Shaping a minibinder for a Rhodothermales thioesterase

The target is a thioesterase from Rhodothermales, or possibly one domain of it. The site centres on an exposed beta-strand edge, together with neighbouring strands, loops and part of a helix.

Target sequence: MPEPLYTARLAVRWSDMDELGHVNNAVYQTYFEQARIELFERWAGDGEAWPGAPETGPVLVAVEAQFKKPVVYPATVVVRLTAGEAGRTSLPLDCELTIEGDEGTVYATARTVLVWIDRATGRAVRLPDAIRQRLASG

Starting binder, 66 residues: SDDDEIRMVLKPKIKDGKVKFEIIKQPASEVDEPLEYDDDDEELEDVNFLELAEAFQEVLKQLFNQ

Predicted complex (target, then binder):
Amino acid sequence: MPEPLYTARLAVRWSDMDELGHVNNAVYQTYFEQARIELFERWAGDGEAWPGAPETGPVLVAVEAQFKKPVVYPATVVVRLTAGEAGRTSLPLDCELTIEGDEGTVYATARTVLVWIDRATGRAVRLPDAIRQRLASG
Amino acid sequence: SDDDEIRMVLKPKIKDGKVKFEIIKQPASEVDEPLEYDDDDEELEDVNFLELAEAFQEVLKQLFNQ
Repeated sequence: MPEPLYTARLAVRWSDMDELGHVNNAVYQTYFEQARIELFERWAGDGEAWPGAPETGPVLVAVEAQFKKPVVYPATVVVRLTAGEAGRTSLPLDCELTIEGDEGTVYATARTVLVWIDRATGRAVRLPDAIRQRLASG
Repeated sequence: SDDDEIRMVLKPKIKDGKVKFEIIKQPASEVDEPLEYDDDDEELEDVNFLELAEAFQEVLKQLFNQ
């Protein structure tokens, strides 16, 4: 496991589970989303929500996910983020989800692809230089 | 590795000059290549990604609520 860019720790809520007694697969996407928001806030600094705010920002445009083991309440999920190869406008983030107290077991993985856009026009823009600097320094 | 690992992919593609979504749902054991996204695709250069992202979220909810 390469050193993650960020590790988020998120409490599972009872309401995250469906009638089968396991966290609904759609809810995993909210854990991945929360983790990347926290990373982007950290990268932006100065109280901004993400690099390039407010004029530009990320949108999710592609997801690959694998669900390996069900998560049940109560638990704290641990989401580790690493970056794939950044493109001109895109940033792939690889997500690994484990559970506090069972971090040797992978429960889910995802690759999420974020594209930076001009928020007034919706057009893709190049990744902010701050992101490239963060990726180069680790 | 032989358990119930399911791979799901949702990504945009251009078909007939319009943005559509490619949806893949398969056993993880059948995976040959990881998700690739080509942001140099000239057909995507003029796409409104705010509109794409809204549509993407609706499809994502439907795909993963199973």

All structures and binding outcomes here are computed predictions, not laboratory measurements.

At the start, the binder's first strand pairs with target residues V63 to F67, its helix lies against V59 to V63 and I117, and a long loop reaches G87 to S90. Each step mutates the incumbent, the best design so far.

Q: How does the V9M, L50I variant stack up against the starting design on predicted binding?

A: Ahead of it, so it becomes the incumbent. On the binder's strand, M9 rests against target E64 as valine does. In the helix, I50 keeps target I117 and G122 and also reaches R119. The branched side chain may fit there more snugly, though neither mutation is tested alone.

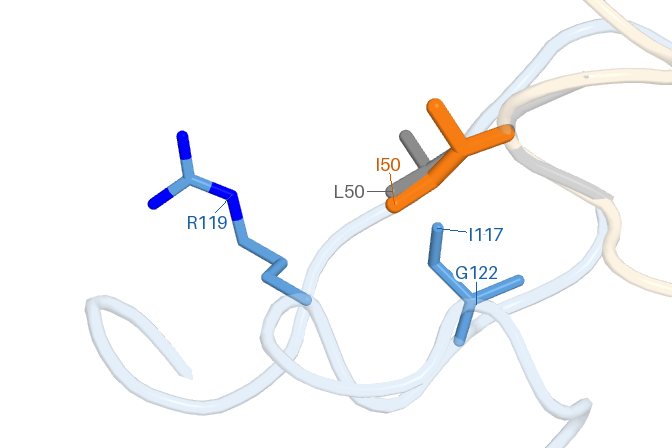
L50I beside target I117, R119 and G122, with the old side chain gray, the new one orange and target residues blue. In every panel, a dashed line is a polar contact in that particular model; the discussion ignores those that don't recur across predictions.

Q: Would M9K and K11V change predicted binding?

A: Yes, it weakens, and both are dropped. K9 lies against target E64 without forming a salt bridge, while strand position 11 stays at the fringe. Binder L60 also loses target V63, which may contribute.

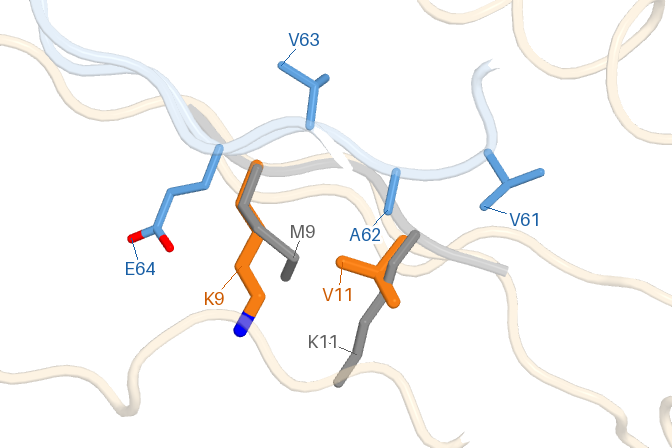
M9K and K11V with target V61 to E64.

Q: L10I, L35V, D39S and F56Y would impair recognition of the target. True?

A: True, predicted recognition falls sharply, and the incumbent stays. The mutations alter the binder's paired strand, long loop and helix at once. No reliable bound arrangement emerges, so contacts cannot identify a culprit.

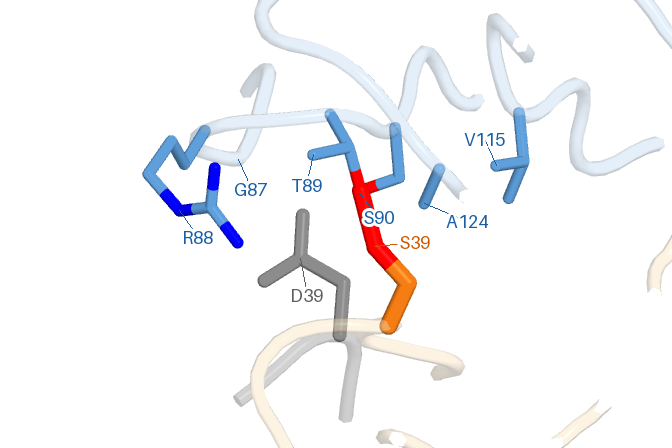
D39S with target G87 to S90, V115 and A124.

Q: How does the I6L, A53I variant compare with the incumbent?

A: Far behind in predicted binding, so it is discarded. L6 keeps the backbone hydrogen bond to target F67, and I53 still touches target V59. However, its helix neighbours L52 and F56 lose target V61 and V63 respectively. Extra bulk at 53 may nudge the helix, although I6L could share the blame.

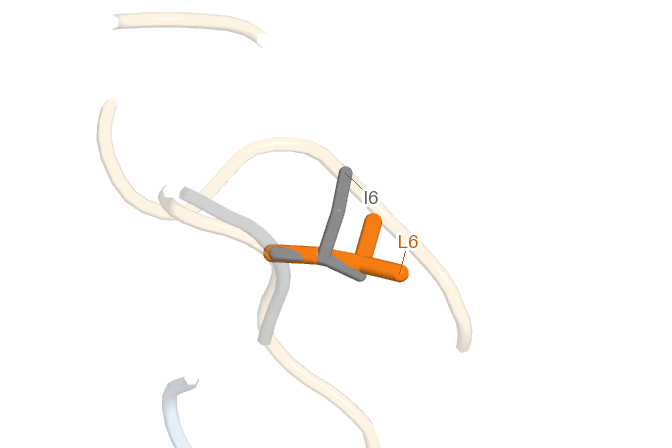
I6L, with no target residue near enough to draw.

Q: Would E5D and M8L leave the design binding any differently?

A: No, predicted binding is essentially unchanged, and neither is kept. In the loop before the strand, D5 adds a salt bridge to target K68, with no evident payoff. L8 preserves methionine's backbone bond to target A65 and its packing against F67.

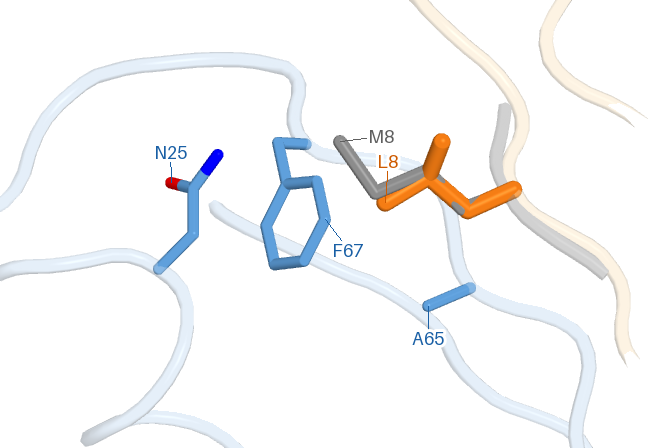
M8L with target N25, A65 and F67.

Q: L10I and L35M would impair recognition. True?

A: Not true; predicted recognition improves, and both carry forward. I10 retains the strand's backbone bond to target V63. In the long loop, M35 covers the same target patch as leucine, A62 to E64 and R111, while binder F49 gains target V115. Flexible methionine may settle in better, but the contacts do not clearly explain the gain.

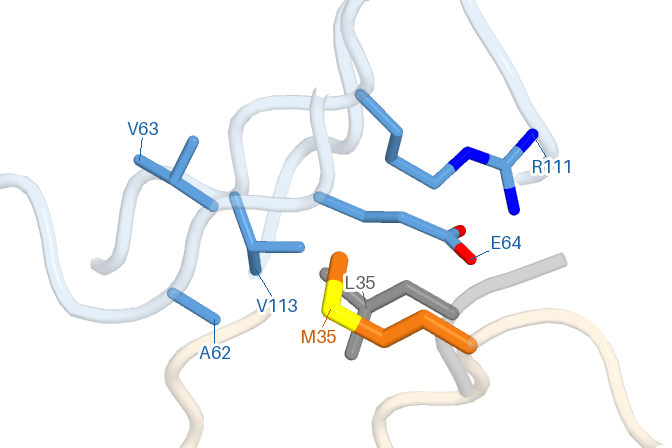
L35M with target A62 to E64, R111 and V113.

Q: How does the M35N, D39T variant stack up against the incumbent?

A: Far behind in modelled binding, so both are dropped. Small, polar N35 gives up methionine's packing. D39 hydrogen bonds with the target backbone at R88, T89 and S90, whereas T39 only grazes T89. That target loop probably favors a carboxylate, which readily accepts bonds from backbone amides and hydroxyls.

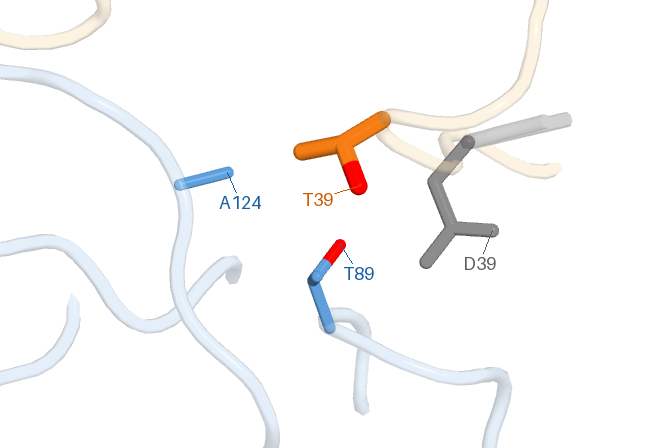
D39T with target T89 and A124, the old binder overlaid on the new pose.

Q: Would M35T and D39Y alter predicted binding?

A: Yes, it becomes much weaker, and the incumbent stands. T35 merely brushes target E64. Y39 trades aspartate's hydrogen bonds for contact with target V113, and binder Y37 loses target V61, S90 and V115. The long loop appears to slip from its seat.

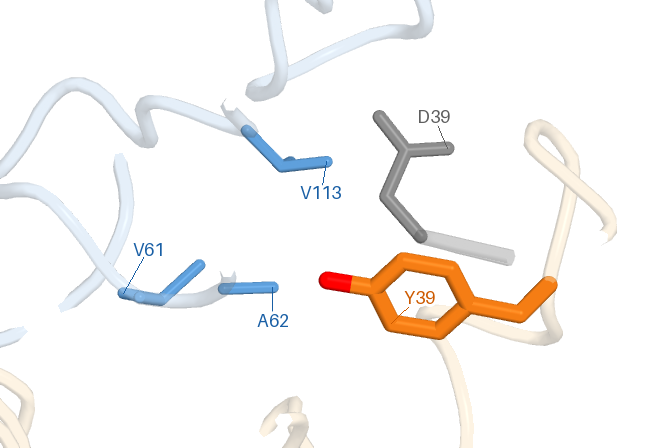
D39Y with target V61, A62 and V113, the old binder overlaid on the new pose.

Q: D4M and A28L would impair recognition. True?

A: Not true; recognition is predicted to improve, and both are kept. These loop positions start with little or no steady contact. Now M4 lies against target F67, K69 and P70, and L28 against Q66, suggesting that larger nonpolar side chains bury more surface. Binder D3 gains hydrogen bonds to target H22 and N25, although E5 lets go of target K68.

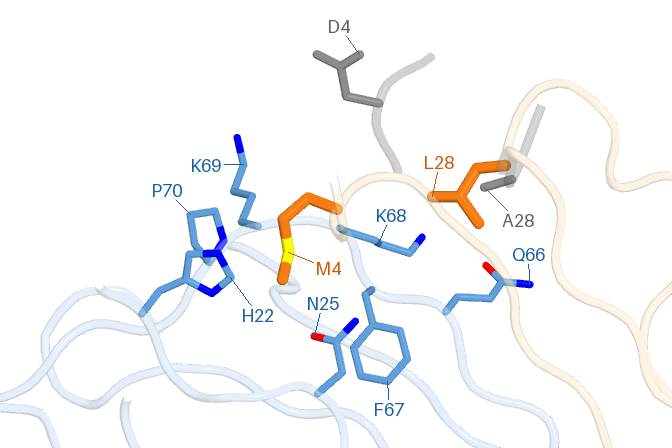
D4M and A28L with target H22, N25 and Q66 to P70, the old binder overlaid on the new pose.

Q: Where does the I6Y, R7D, E42P, L63F variant stand against the incumbent?

A: Ahead on predicted binding, and it takes over. On the strand, Y6 keeps its hold on target F67 and adds packing and a hydrogen bond with N25, as suits a ring with a polar tip. D7 exchanges arginine's salt bridge with target E64 for a hydrogen bond to Q66. Binder P42 and F63 make no lasting target contact, but indirect contributions remain possible.

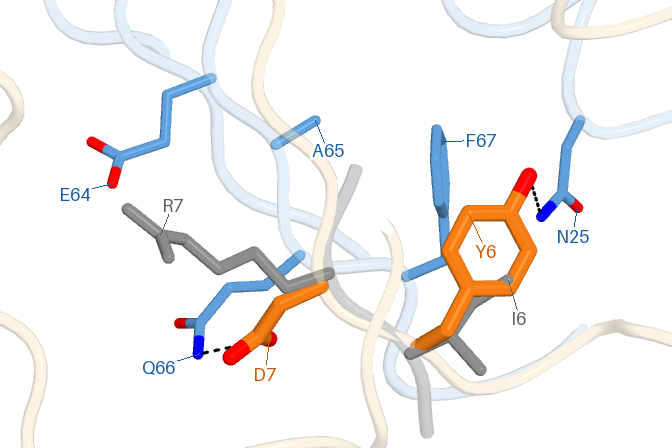
I6Y and R7D with target N25 and E64 to F67.

Q: Would K11I and E33Q make any difference to binding?

A: Yes, it is predicted to weaken, so neither stays. Strand residue I11 gains firmer contact with target A62, while loop residue 33 loses its faint touch on E64. Binder M8, S29 and P34 lose target E64, Q66 and R111 respectively, which may outweigh the new packing.

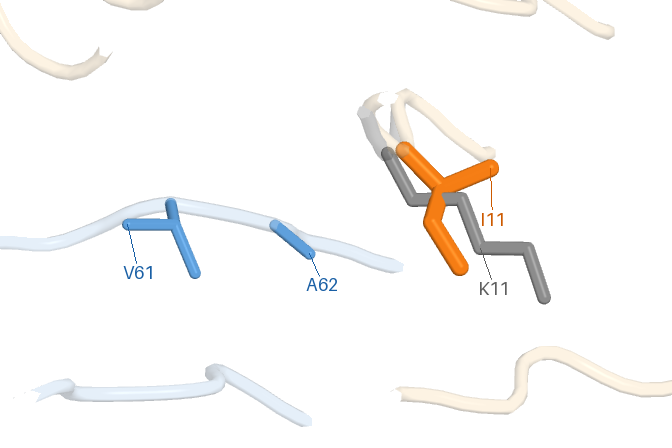
K11I with target V61 and A62.

Q: L28A and F56Y would impair recognition. True?

A: True, the predicted loss is large, and both are rejected. A28 cannot reach target Q66 and K68 as leucine does. In the helix, Y56 meets the same target stretch as phenylalanine, L60 to V63, but its hydroxyl may be costly to bury there. Either mutation could be responsible.

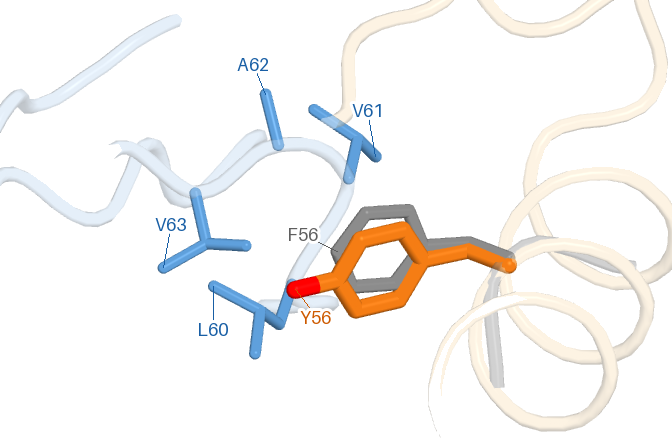
F56Y with target L60 to V63.

Q: How does the M4F, F56W variant measure up?

A: Far behind the incumbent in predicted binding, so it is set aside. F4 gains target F67 to K69 but loses Y28 and the backbone bond to N25. W56 keeps phenylalanine's neighbours, yet binder M8 stops packing against target V63 to A65. One or both larger side chains may disturb the strand's fit.

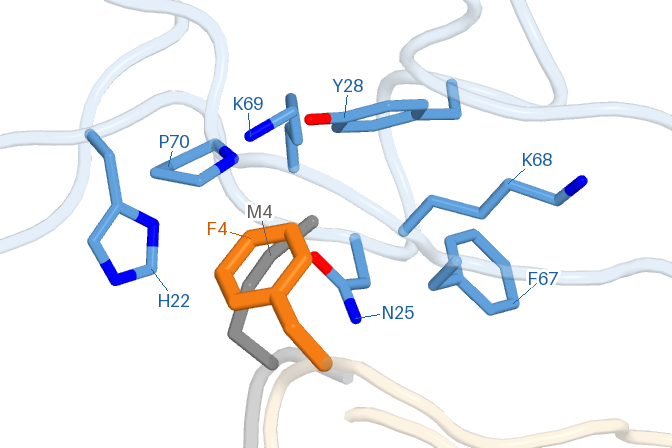
M4F with target H22, N25, Y28 and F67 to P70.

Q: Would Y6H and F49D change how the design binds?

A: Yes, it is expected to bind far more weakly, and the incumbent holds. There is no trustworthy pose to inspect. In the incumbent, helix residue F49 sits among target V61, V115, I117 and A124, where a charge would plausibly be unwelcome. Replacing Y6 may also hurt.

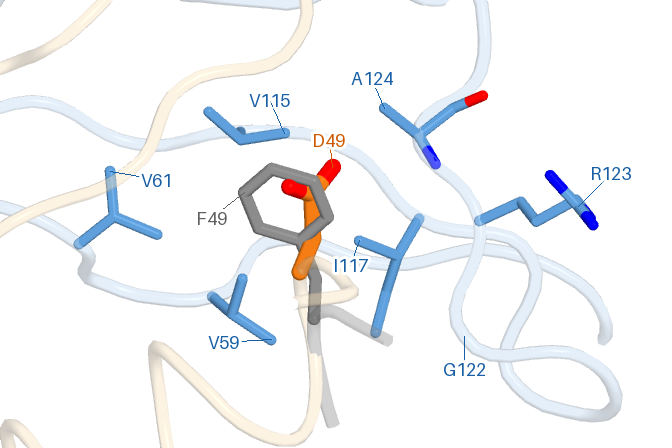
F49D with target V59, V61, V115, I117 and G122 to A124.

Q: D3E, M4D, I10L and M35L would impair recognition. True?

A: True, predicted recognition declines, and none is kept. D4 only skims the target, giving up methionine's packing against H22, N25, Y28 and P70. Contacts at binder positions 3, 10 and 35 change less, making position 4 a likely but unproven cause.

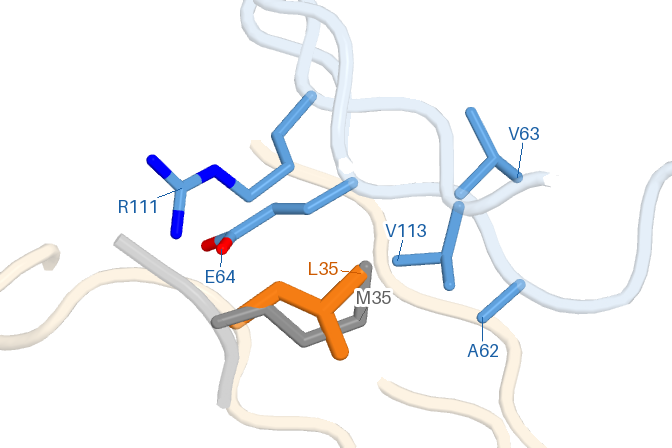
M35L with target A62 to E64, R111 and V113.

Q: How does the P12W, D39E variant stack up against the incumbent?

A: Far behind in computed binding, so both are dropped. Strand residue W12 adds a hydrogen bond to the backbone of target V61, and E39 retains the bonds to target R88 to S90. Binder M8 loses target V63 and E64, and L28 loses K68. Longer side chains may shift the binder, but the contacts do not fully explain so large a drop.

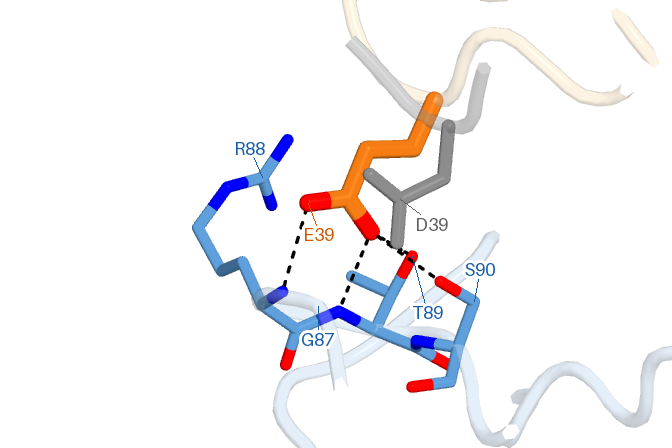
D39E with target G87 to S90.

The best design carries D4M, I6Y, R7D, V9M, L10I, A28L, L35M, E42P, L50I and L63F. It is predicted to bind far better than the start, with a confidently modelled interface.

Final sequence: SDDMEYDMMIKPKIKDGKVKFEIIKQPLSEVDEPMEYDDDDPELEDVNFIELAEAFQEVLKQFFNQ

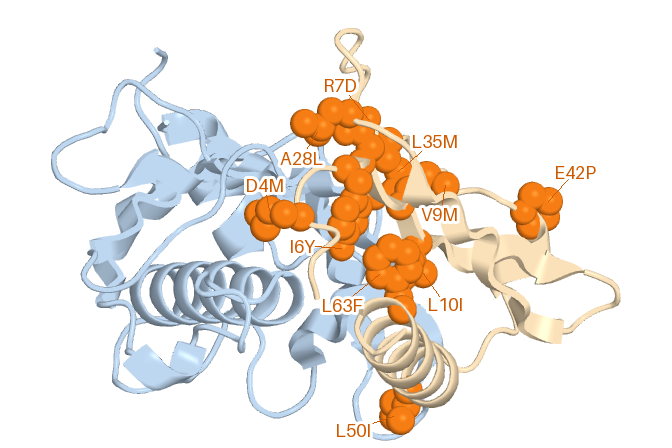
The final complex, with the target pale blue, the binder pale orange and side chains that differ from the start as orange spheres.

So what does this target want? The predictions favor a binder strand whose positions 6, 8 and 10 pair with the backbone of target F67, A65 and V63. Around it, they favor methionine at 4, tyrosine at 6 and leucine at 28, though each arrives alongside other mutations. In the long loop, they favor a sizeable nonpolar residue at 35, Y37 against the target's valines, and aspartate at 39 facing target R88 to S90. On the helix, they favor phenylalanines at 49 and 56 over nonpolar surface.

The predictions disfavor variants with small or polar residues at binder position 35, a charge at 49, added bulk at 53 or 56, or any tested replacement for D39, even glutamate. These warnings come from combined mutations, so each is a guide to what to avoid rather than an isolated effect.